The target was the phage gp6-like head-tail connector protein of Limosilactobacillus mucosae.

Target sequence: MLTEQFYKHWSGDKLDSIQCDTRFVDDINDDLQYFIDAETGMCCDDGYTRDELSLYVDDDKLIDEIMKVACHRYGCEMFGDEIRAEHPEQVLQAMMTVYAWIVFSKEMK

Starting minibinder sequence: SEKVREIAKKLYSLLLEFFDSETIEDKKKAIDEVIEIIKENPDKDIKVIGSLVLSFLEYVFEEETN

Modelled complex:
């Protein structure tokens, strides 16, 4: 069974973030990823989820509402294009909700 | 299946209709139609998609009316 894999990202000599490749998959069976900010400890999706949703939904207002509802449901916030929360499971649950929308939107094409 | 895809297209059109509607009444009508689709269709995939759409629209509707 695949397990979670963690990768450190450095800015010079300073640890910038930790990337976690999870066992969950996106709409094309690639591992979902979240990141932990080394300075604050906050978890995020680095904006990938909204970016992916925008490939299949043309209406920015609809995109923003989908992201907002998914974030609210799991105690996350939007920071710019990023889903952010204190705990990784919050970010992952919000991401998976948005990926359900992506799968649904792809079936409409 | 083709039936599931057809119903999914209807759910998506109701989602768009909700956002295109200018009145609270028309927005509520779109939600009511989603509810009816969920009730009328025992298919598991439609229940999942319908619940996703319904919970989303109910949240947005509640936010707009409060």
């Amino acid at each position: 069974m695949l397990t979670e894999q963690f990768y450190k990202h450095w800015s010079g000599d300073k640890l910038d973030s930790i990337q976690c490749d999870t066992r969950f998959v996106d709409d094309i069976n690639d591992d979902l990823q979240y990141f932990i900010d080394a300075e604050t400890g906050m978890c995020c999706d680095d904006g990938y989820t909204r970016d992916e949703l925008s490939l299949y939904v043309d209406d920015d207002k609809l995109i923003d509402e989908i992201m907002k509802v998914a974030c609210h449901r799991y105690g996350c916030e939007m920071f710019g294009d990023e889903i952010r929360a204190e705990h990784p499971e919050q970010v992952l649950q919000a991401m998976m909700t948005v990926y359900a929308w992506i799968v649904f939107s792809k079936e409409m094409k | 299946s083709e039936k599931v895809r057809e119903i999914a297209k209807k759910l998506y059109s109701l989602l768009l209709e909700f956002f295109d509607s200018e009145t609270i009444e028309d927005k509520k009508k779109a939600i009511d139609e989603v509810i009816e689709i969920i009730k009328e269709n025992p298919d598991k995939d439609i229940k999942v998609i319908g619940s996703l759409v319904l919970s989303f629209l109910e949240y947005v509707f509640e936010e707009e009316t409060n």

All structures and outcomes here were computational predictions, not measurements from an assay.

The first design to consider was L52Y/F56K. Relative to the starting sequence, which served as the reference, its predicted affinity for the target was sharply lowered. Both positions lay on helix 3 of the binder, where L52 had rested against target A100 and W101, and F56 had sat among target L62, E65, I66, V69 and W101. The mutant could not be placed on the target with confidence, so there were no new contacts to read. A charged lysine probably suited that largely nonpolar patch poorly, and tyrosine may have been too bulky at 52, but the two effects could not be separated. Neither mutation was kept.

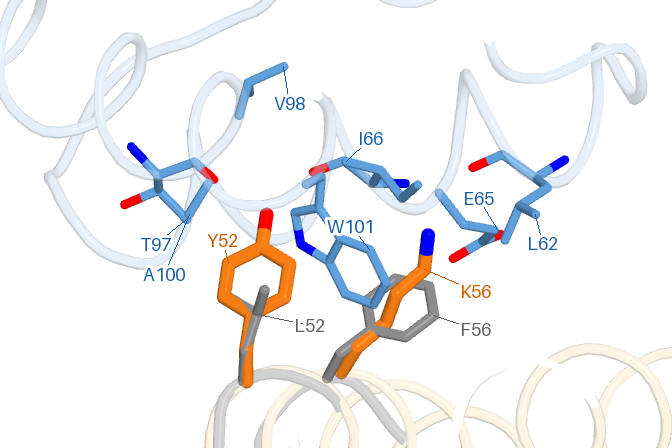
L52Y/F56K laid onto the reference pose near target L62, E65, I66, A100 and W101, with old side chains in gray, new ones in orange and target residues in blue. These views use one predicted model apiece and draw its polar contacts as dashes; a bond that most other predictions lack is treated as absent in the text.

Here is what I49G/Y59F did to the binder: it greatly lowered the computed affinity. In the reference, these helix 3 residues held separate parts of the site, I49 touching target F104 and Y59 lying against target V69 and H72, with a hydrogen bond to the histidine. Again no reliable complex emerged. Glycine removed a nonpolar side chain and may have loosened the helix, while phenylalanine lacked tyrosine's hydrogen-bonding hydroxyl. Either loss could have mattered, and the starting sequence remained the reference.

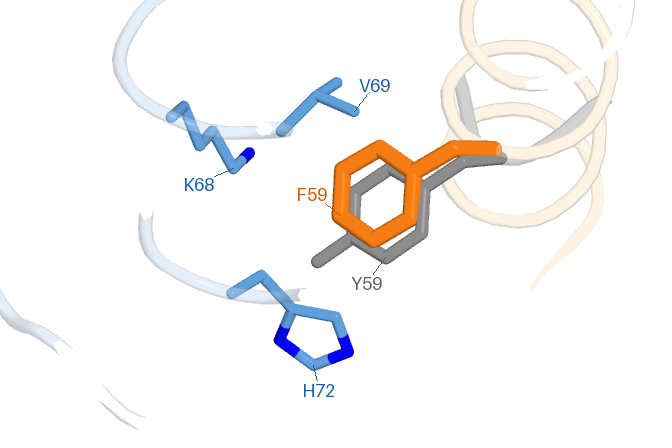
The Y59F mutation beside target K68, V69 and H72.

The L52I mutation severely compromised predicted affinity for the target. Leucine had fitted against target A100 and W101, whereas the isoleucine design had no trustworthy binding pose. The two side chains were alike in size and hydrophobicity, which pointed to shape as the cause. With its branch next to the backbone, isoleucine may have fitted less well against the tryptophan or within the binder's own helix. L52 was retained.

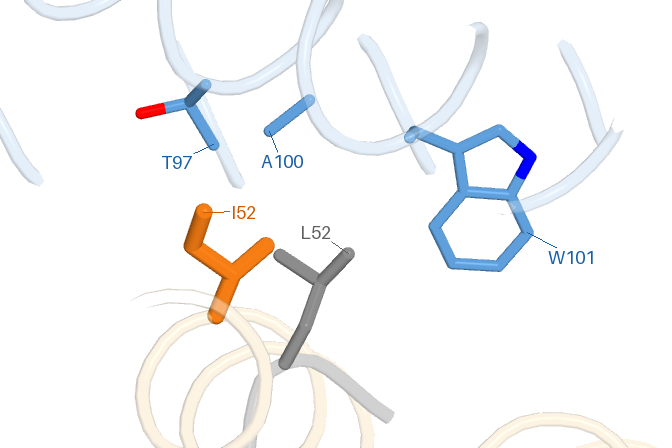
The L52I mutation with target T97, A100 and W101.

The thing to know about K9R was that it strengthened the modelled interaction with the target. Lysine at this helix 1 position had leaned on target M108. Arginine kept that contact and added a hydrogen bond to the M108 backbone. Nearby, binder R5 came into contact with target M108, and binder L11 with target F104. The broad, flat end of arginine may have covered the methionine better and helped settle helix 1, although the share owed to the hydrogen bond was unclear. This design became the reference.

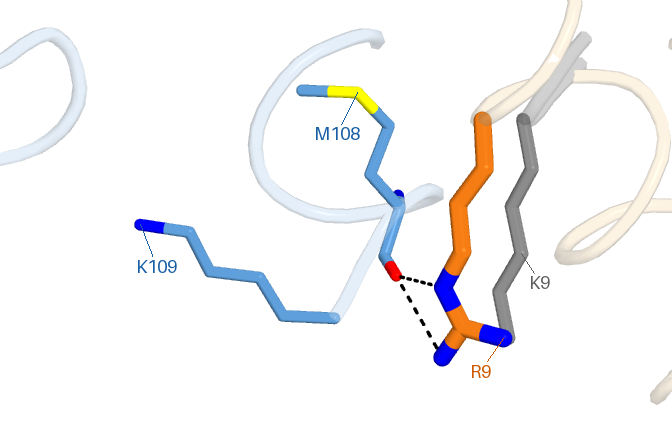
The K9R mutation next to target M108 and K109.

With Y12W, predicted binding came out stronger than for the K9R reference. There, the tyrosine on helix 1 had touched target L62 and M108. Tryptophan held on to both and also reached target V57, W101 and F104. Its larger ring system appeared to fill more of a wide hydrophobic surface, including aromatic residues that helix 3 also used. Y12W was carried forward along with K9R.

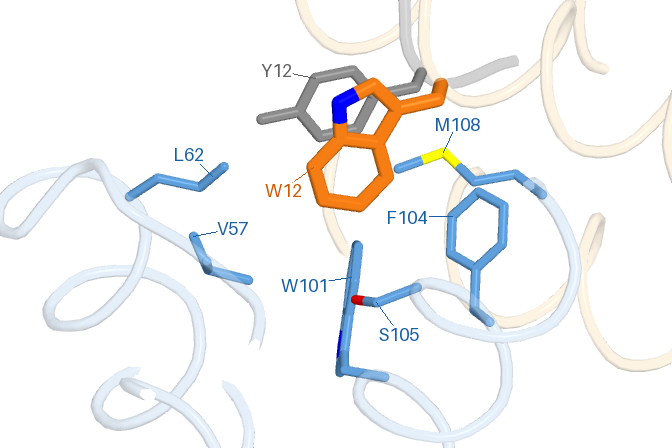
The Y12W mutation among target V57, L62, W101, F104, S105 and M108.

The model output for S1R was impaired binding to the target. At the binder's N terminus, just ahead of helix 1, serine had only grazed target E107. Arginine did no more, forming no salt bridge despite its complementary charge. Binder R5 also lost its contact with target K109, which may have contributed, but the contacts at position 1 did not explain the decline. The mutation was dropped.

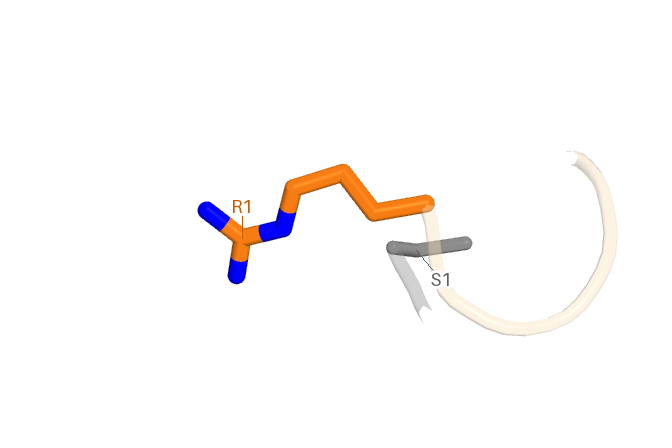
The S1R mutation, with no target residue near enough to be drawn.

Next to consider was S51T. Relative to the reference, the expected affinity was neither clearly raised nor lowered. Although position 51 lay on helix 3 right beside L52, neither serine nor threonine made a lasting contact with the target. The extra methyl group presumably sat outside the interface, where it had little to gain or disturb. The reference stayed at K9R/Y12W.

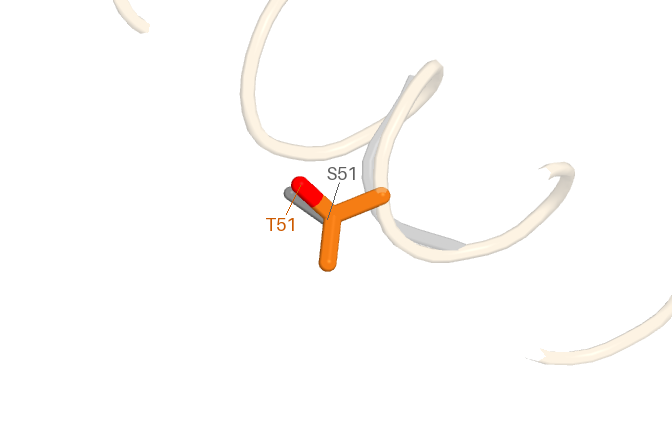
The S51T mutation, with no target residue within drawing distance.

What I49V did to the binder was lower its predicted affinity. Valine still touched target F104 from helix 3, as isoleucine had, but with one carbon fewer. Contacts also shifted on helix 1: binder V4 lost target E107, and binder R5 traded its packing against target M108 and K109 for a salt bridge to E107. The shorter side chain may have covered the phenylalanine less fully and altered how this end of the binder sat, at a cost the salt bridge did not appear to repay. I49 was kept.

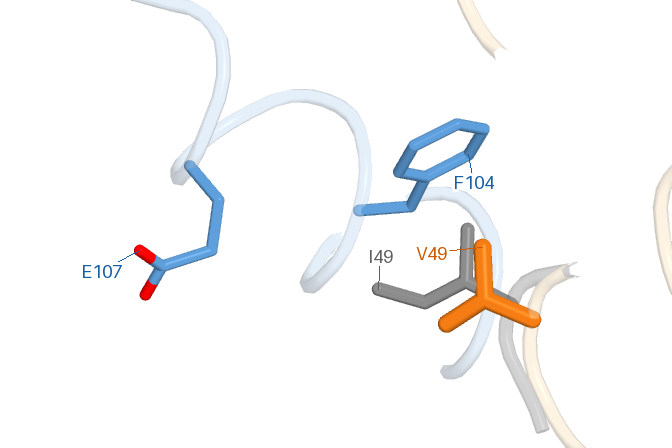
The I49V mutation near target F104 and E107.

The A8K/L15V double mutation boosted computed affinity for the target. Both positions were on helix 1. Alanine at 8 had lain against target F104, E107 and M108; lysine gave up F104, stayed on M108 and formed a salt bridge with E107. Valine at 15 preserved leucine's contacts with target L62 and W101. The gain came even though binder V4 lost its contact with target E107, and binder R5 those with target M108 and K109. A lysine pairing its charge with the glutamate while laying its carbon chain on the methionine was a plausible cause, but neither mutation was tested alone. Both entered the reference, now A8K/K9R/Y12W/L15V.

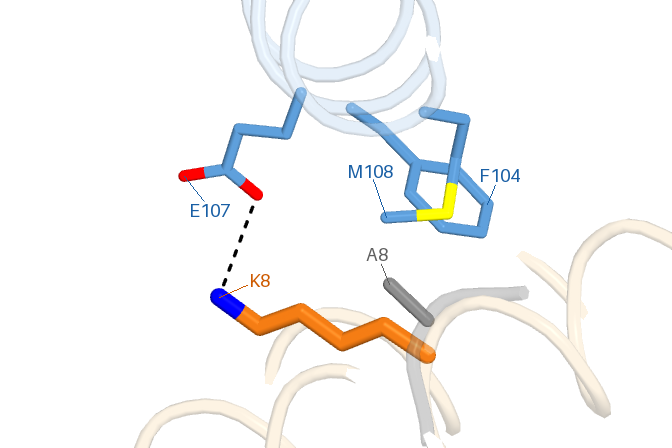
The A8K mutation with target F104, E107 and M108.

The main point about V15A/Y59W was that it markedly weakened the predicted interaction. Valine on helix 1 had reached target L62 and W101, while alanine made no stable contact. On helix 3, tryptophan retained tyrosine's contacts with target V69 and H72, added K68, and made a hydrogen bond to H72 that the current reference lacked. The lost hydrophobic packing at 15 was the more visible liability, though a cost from the bulkier ring at 59 could not be excluded. Both mutations were discarded.

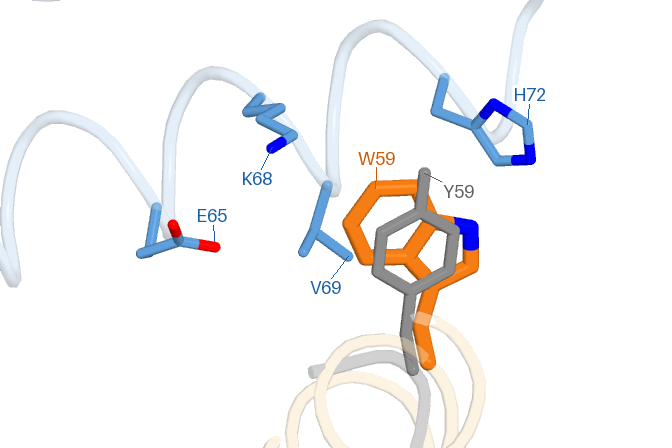
The Y59W mutation alongside target E65, K68, V69 and H72.

With R9W, modelled binding came out about equal to the reference. By this stage the arginine on helix 1 rested on target M108 without its earlier backbone hydrogen bond, and tryptophan rested on the same residue. This suggested that a positive charge was not essential at position 9, and that either large, flat-ended side chain could cover the methionine. R9 stayed in place.

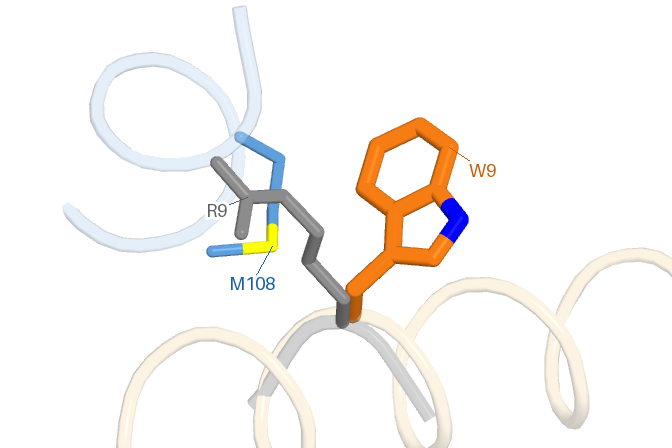
The R9W mutation beside target M108.

For R5Y, the model returned essentially unaltered binding to the target. Arginine, early in helix 1, had only brushed target M108, whereas tyrosine settled against it, and binder R9 regained its hydrogen bond to the M108 backbone. These additions brought no evident benefit, perhaps because binder K8, R9 and W12 already surrounded that methionine. The mutation was not adopted.

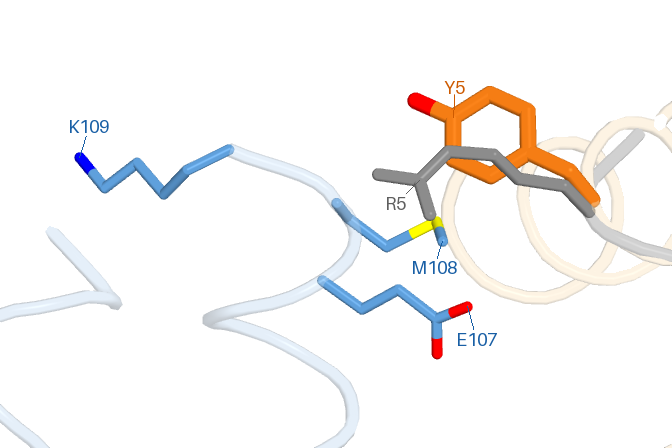
The R5Y mutation near target E107, M108 and K109.

F19V/L52A came under consideration next. Relative to the reference, predicted affinity was lowered by a wide margin. F19 on helix 1 had lain against target L62 and E65; valine kept L62, lost E65 and met target K61 through packing and a backbone hydrogen bond. On helix 3, alanine at 52 no longer reached target A100 or W101, and neighbouring binder V53 lost target W101 and F104. Binder W12 gained a contact with target L62 and binder Y59 a hydrogen bond to target H72, but binder D20 came close to the similarly charged target D59. Shrinking two hydrophobic side chains seemed to have shifted the binder and lifted part of helix 3 away, although the blame could not be divided between them. The reference was unchanged.

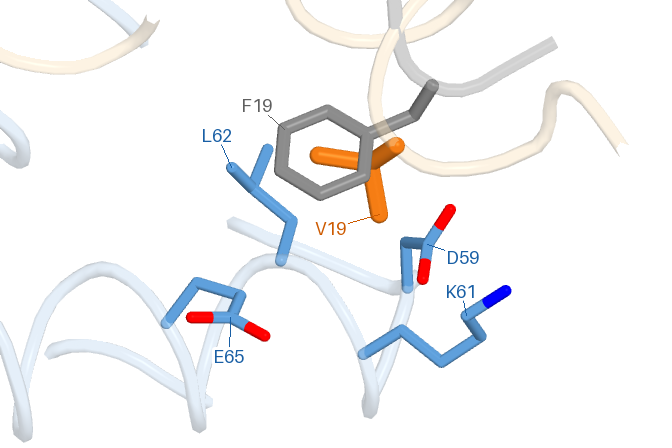
The F19V mutation with target D59, K61, L62 and E65.

Here is what F56P did: it steeply lowered the expected affinity. The phenylalanine had spanned target L62, E65, I66, V69 and W101, and with proline no dependable bound arrangement was found. Proline took away the aromatic ring and, lacking a backbone amide hydrogen, probably distorted helix 3 as well. Both designs that replaced F56 had fared badly, consistent with a need for a large nonpolar group there. F56 was retained.

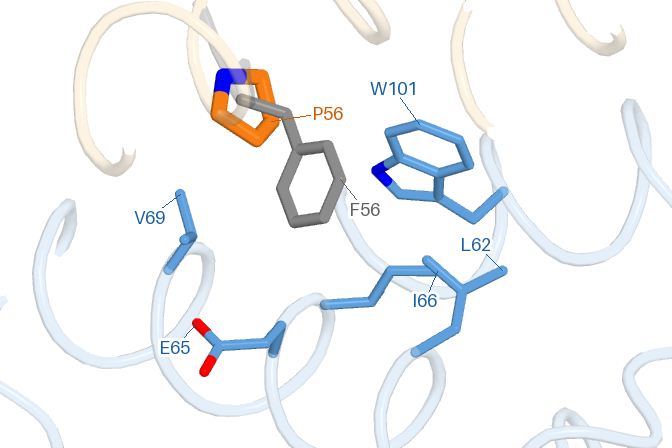
The F56P mutation laid onto the reference pose, with target L62, E65, I66, V69 and W101.

The V60F mutation heavily compromised modelled affinity for the target. Valine on helix 3 had made only glancing contact with target E65 and V69, and phenylalanine pressed against both. However, binder V15 lost target L62 and binder V53 lost target W101. Binder E63 also moved away from the like charge of target E65, which did not rescue the design. The ring may have acted as a wedge, making its own contacts at the expense of the hydrophobic centre. It was not carried forward.

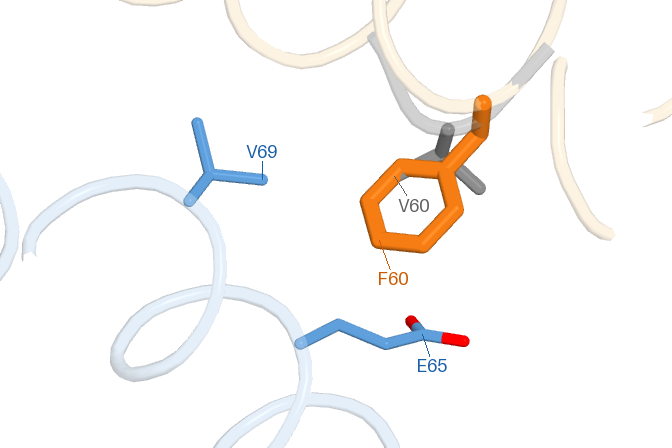
The V60F mutation next to target E65 and V69.

The thing to note about V53M was that it greatly weakened the computed interaction. Methionine touched target W101 and F104 from helix 3, just as valine had. Elsewhere, binder K8 picked up target F104 and binder F19 picked up target K61, while binder W12 lost target S105. These small changes did not explain so large a drop. Possibly the longer, more flexible side chain crowded a space that compact valine already filled. V53 was kept.

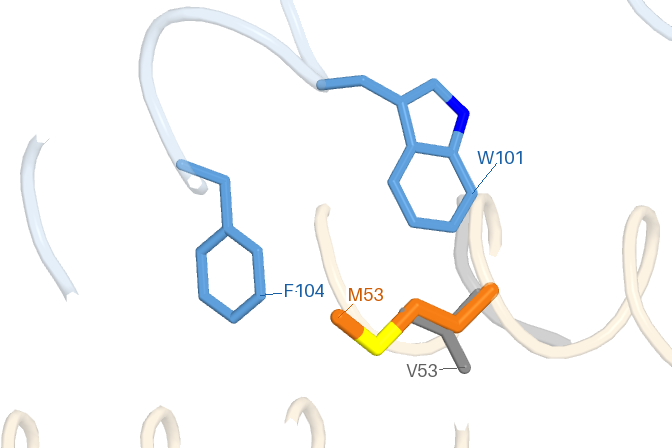
The V53M mutation against target W101 and F104.

The best design overall was A8K/K9R/Y12W/L15V. It had a confidently modelled interface and was predicted to bind far better than the starting sequence.

Final sequence: SEKVREIKRKLWSLVLEFFDSETIEDKKKAIDEVIEIIKENPDKDIKVIGSLVLSFLEYVFEEETN

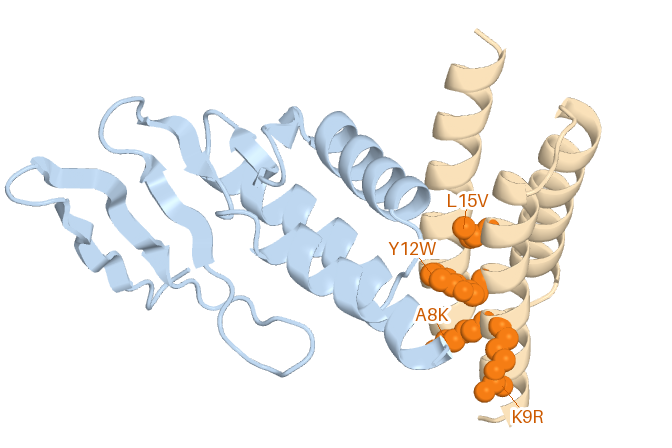
The whole final complex, with the target in pale blue, the binder in pale orange and the side chains that differ from the start as orange spheres.

Taken together, the predictions favored a binder that covered the target's hydrophobic surface around L62, W101, F104 and M108 with two closely fitted helices. On binder helix 3, they favored the original residues: isoleucine at 49 on target F104, leucine at 52 on target A100 and W101, compact valine at 53 on target W101 and F104, and phenylalanine at 56 across the patch around target I66. Binder Y59 extended the interface to target V69 and H72, and binder E63 paired with target K68, though neither was tested alone.

All the retained mutations lay on binder helix 1. There the predictions favored tryptophan at 12 to span the target's aromatic residues and M108, and a large side chain, arginine or tryptophan, at 9. Lysine at 8, paired with target E107, was favored in combination with valine at 15, which joined binder F19 in covering target L62. The substitutions tried at binder positions 5 and 51 made little difference.

The predictions argued against shortening binder I49, reshaping L52, putting proline at 56, adding bulk at 53 or 60, and placing arginine at 1. Designs that trimmed position 15 to alanine or 19 to valine, or put lysine at 56, also fared poorly, though each carried a second mutation. Extra contacts alone did not ensure stronger predicted binding, and the favored designs were those that kept the close hydrophobic fit around target L62, W101 and F104.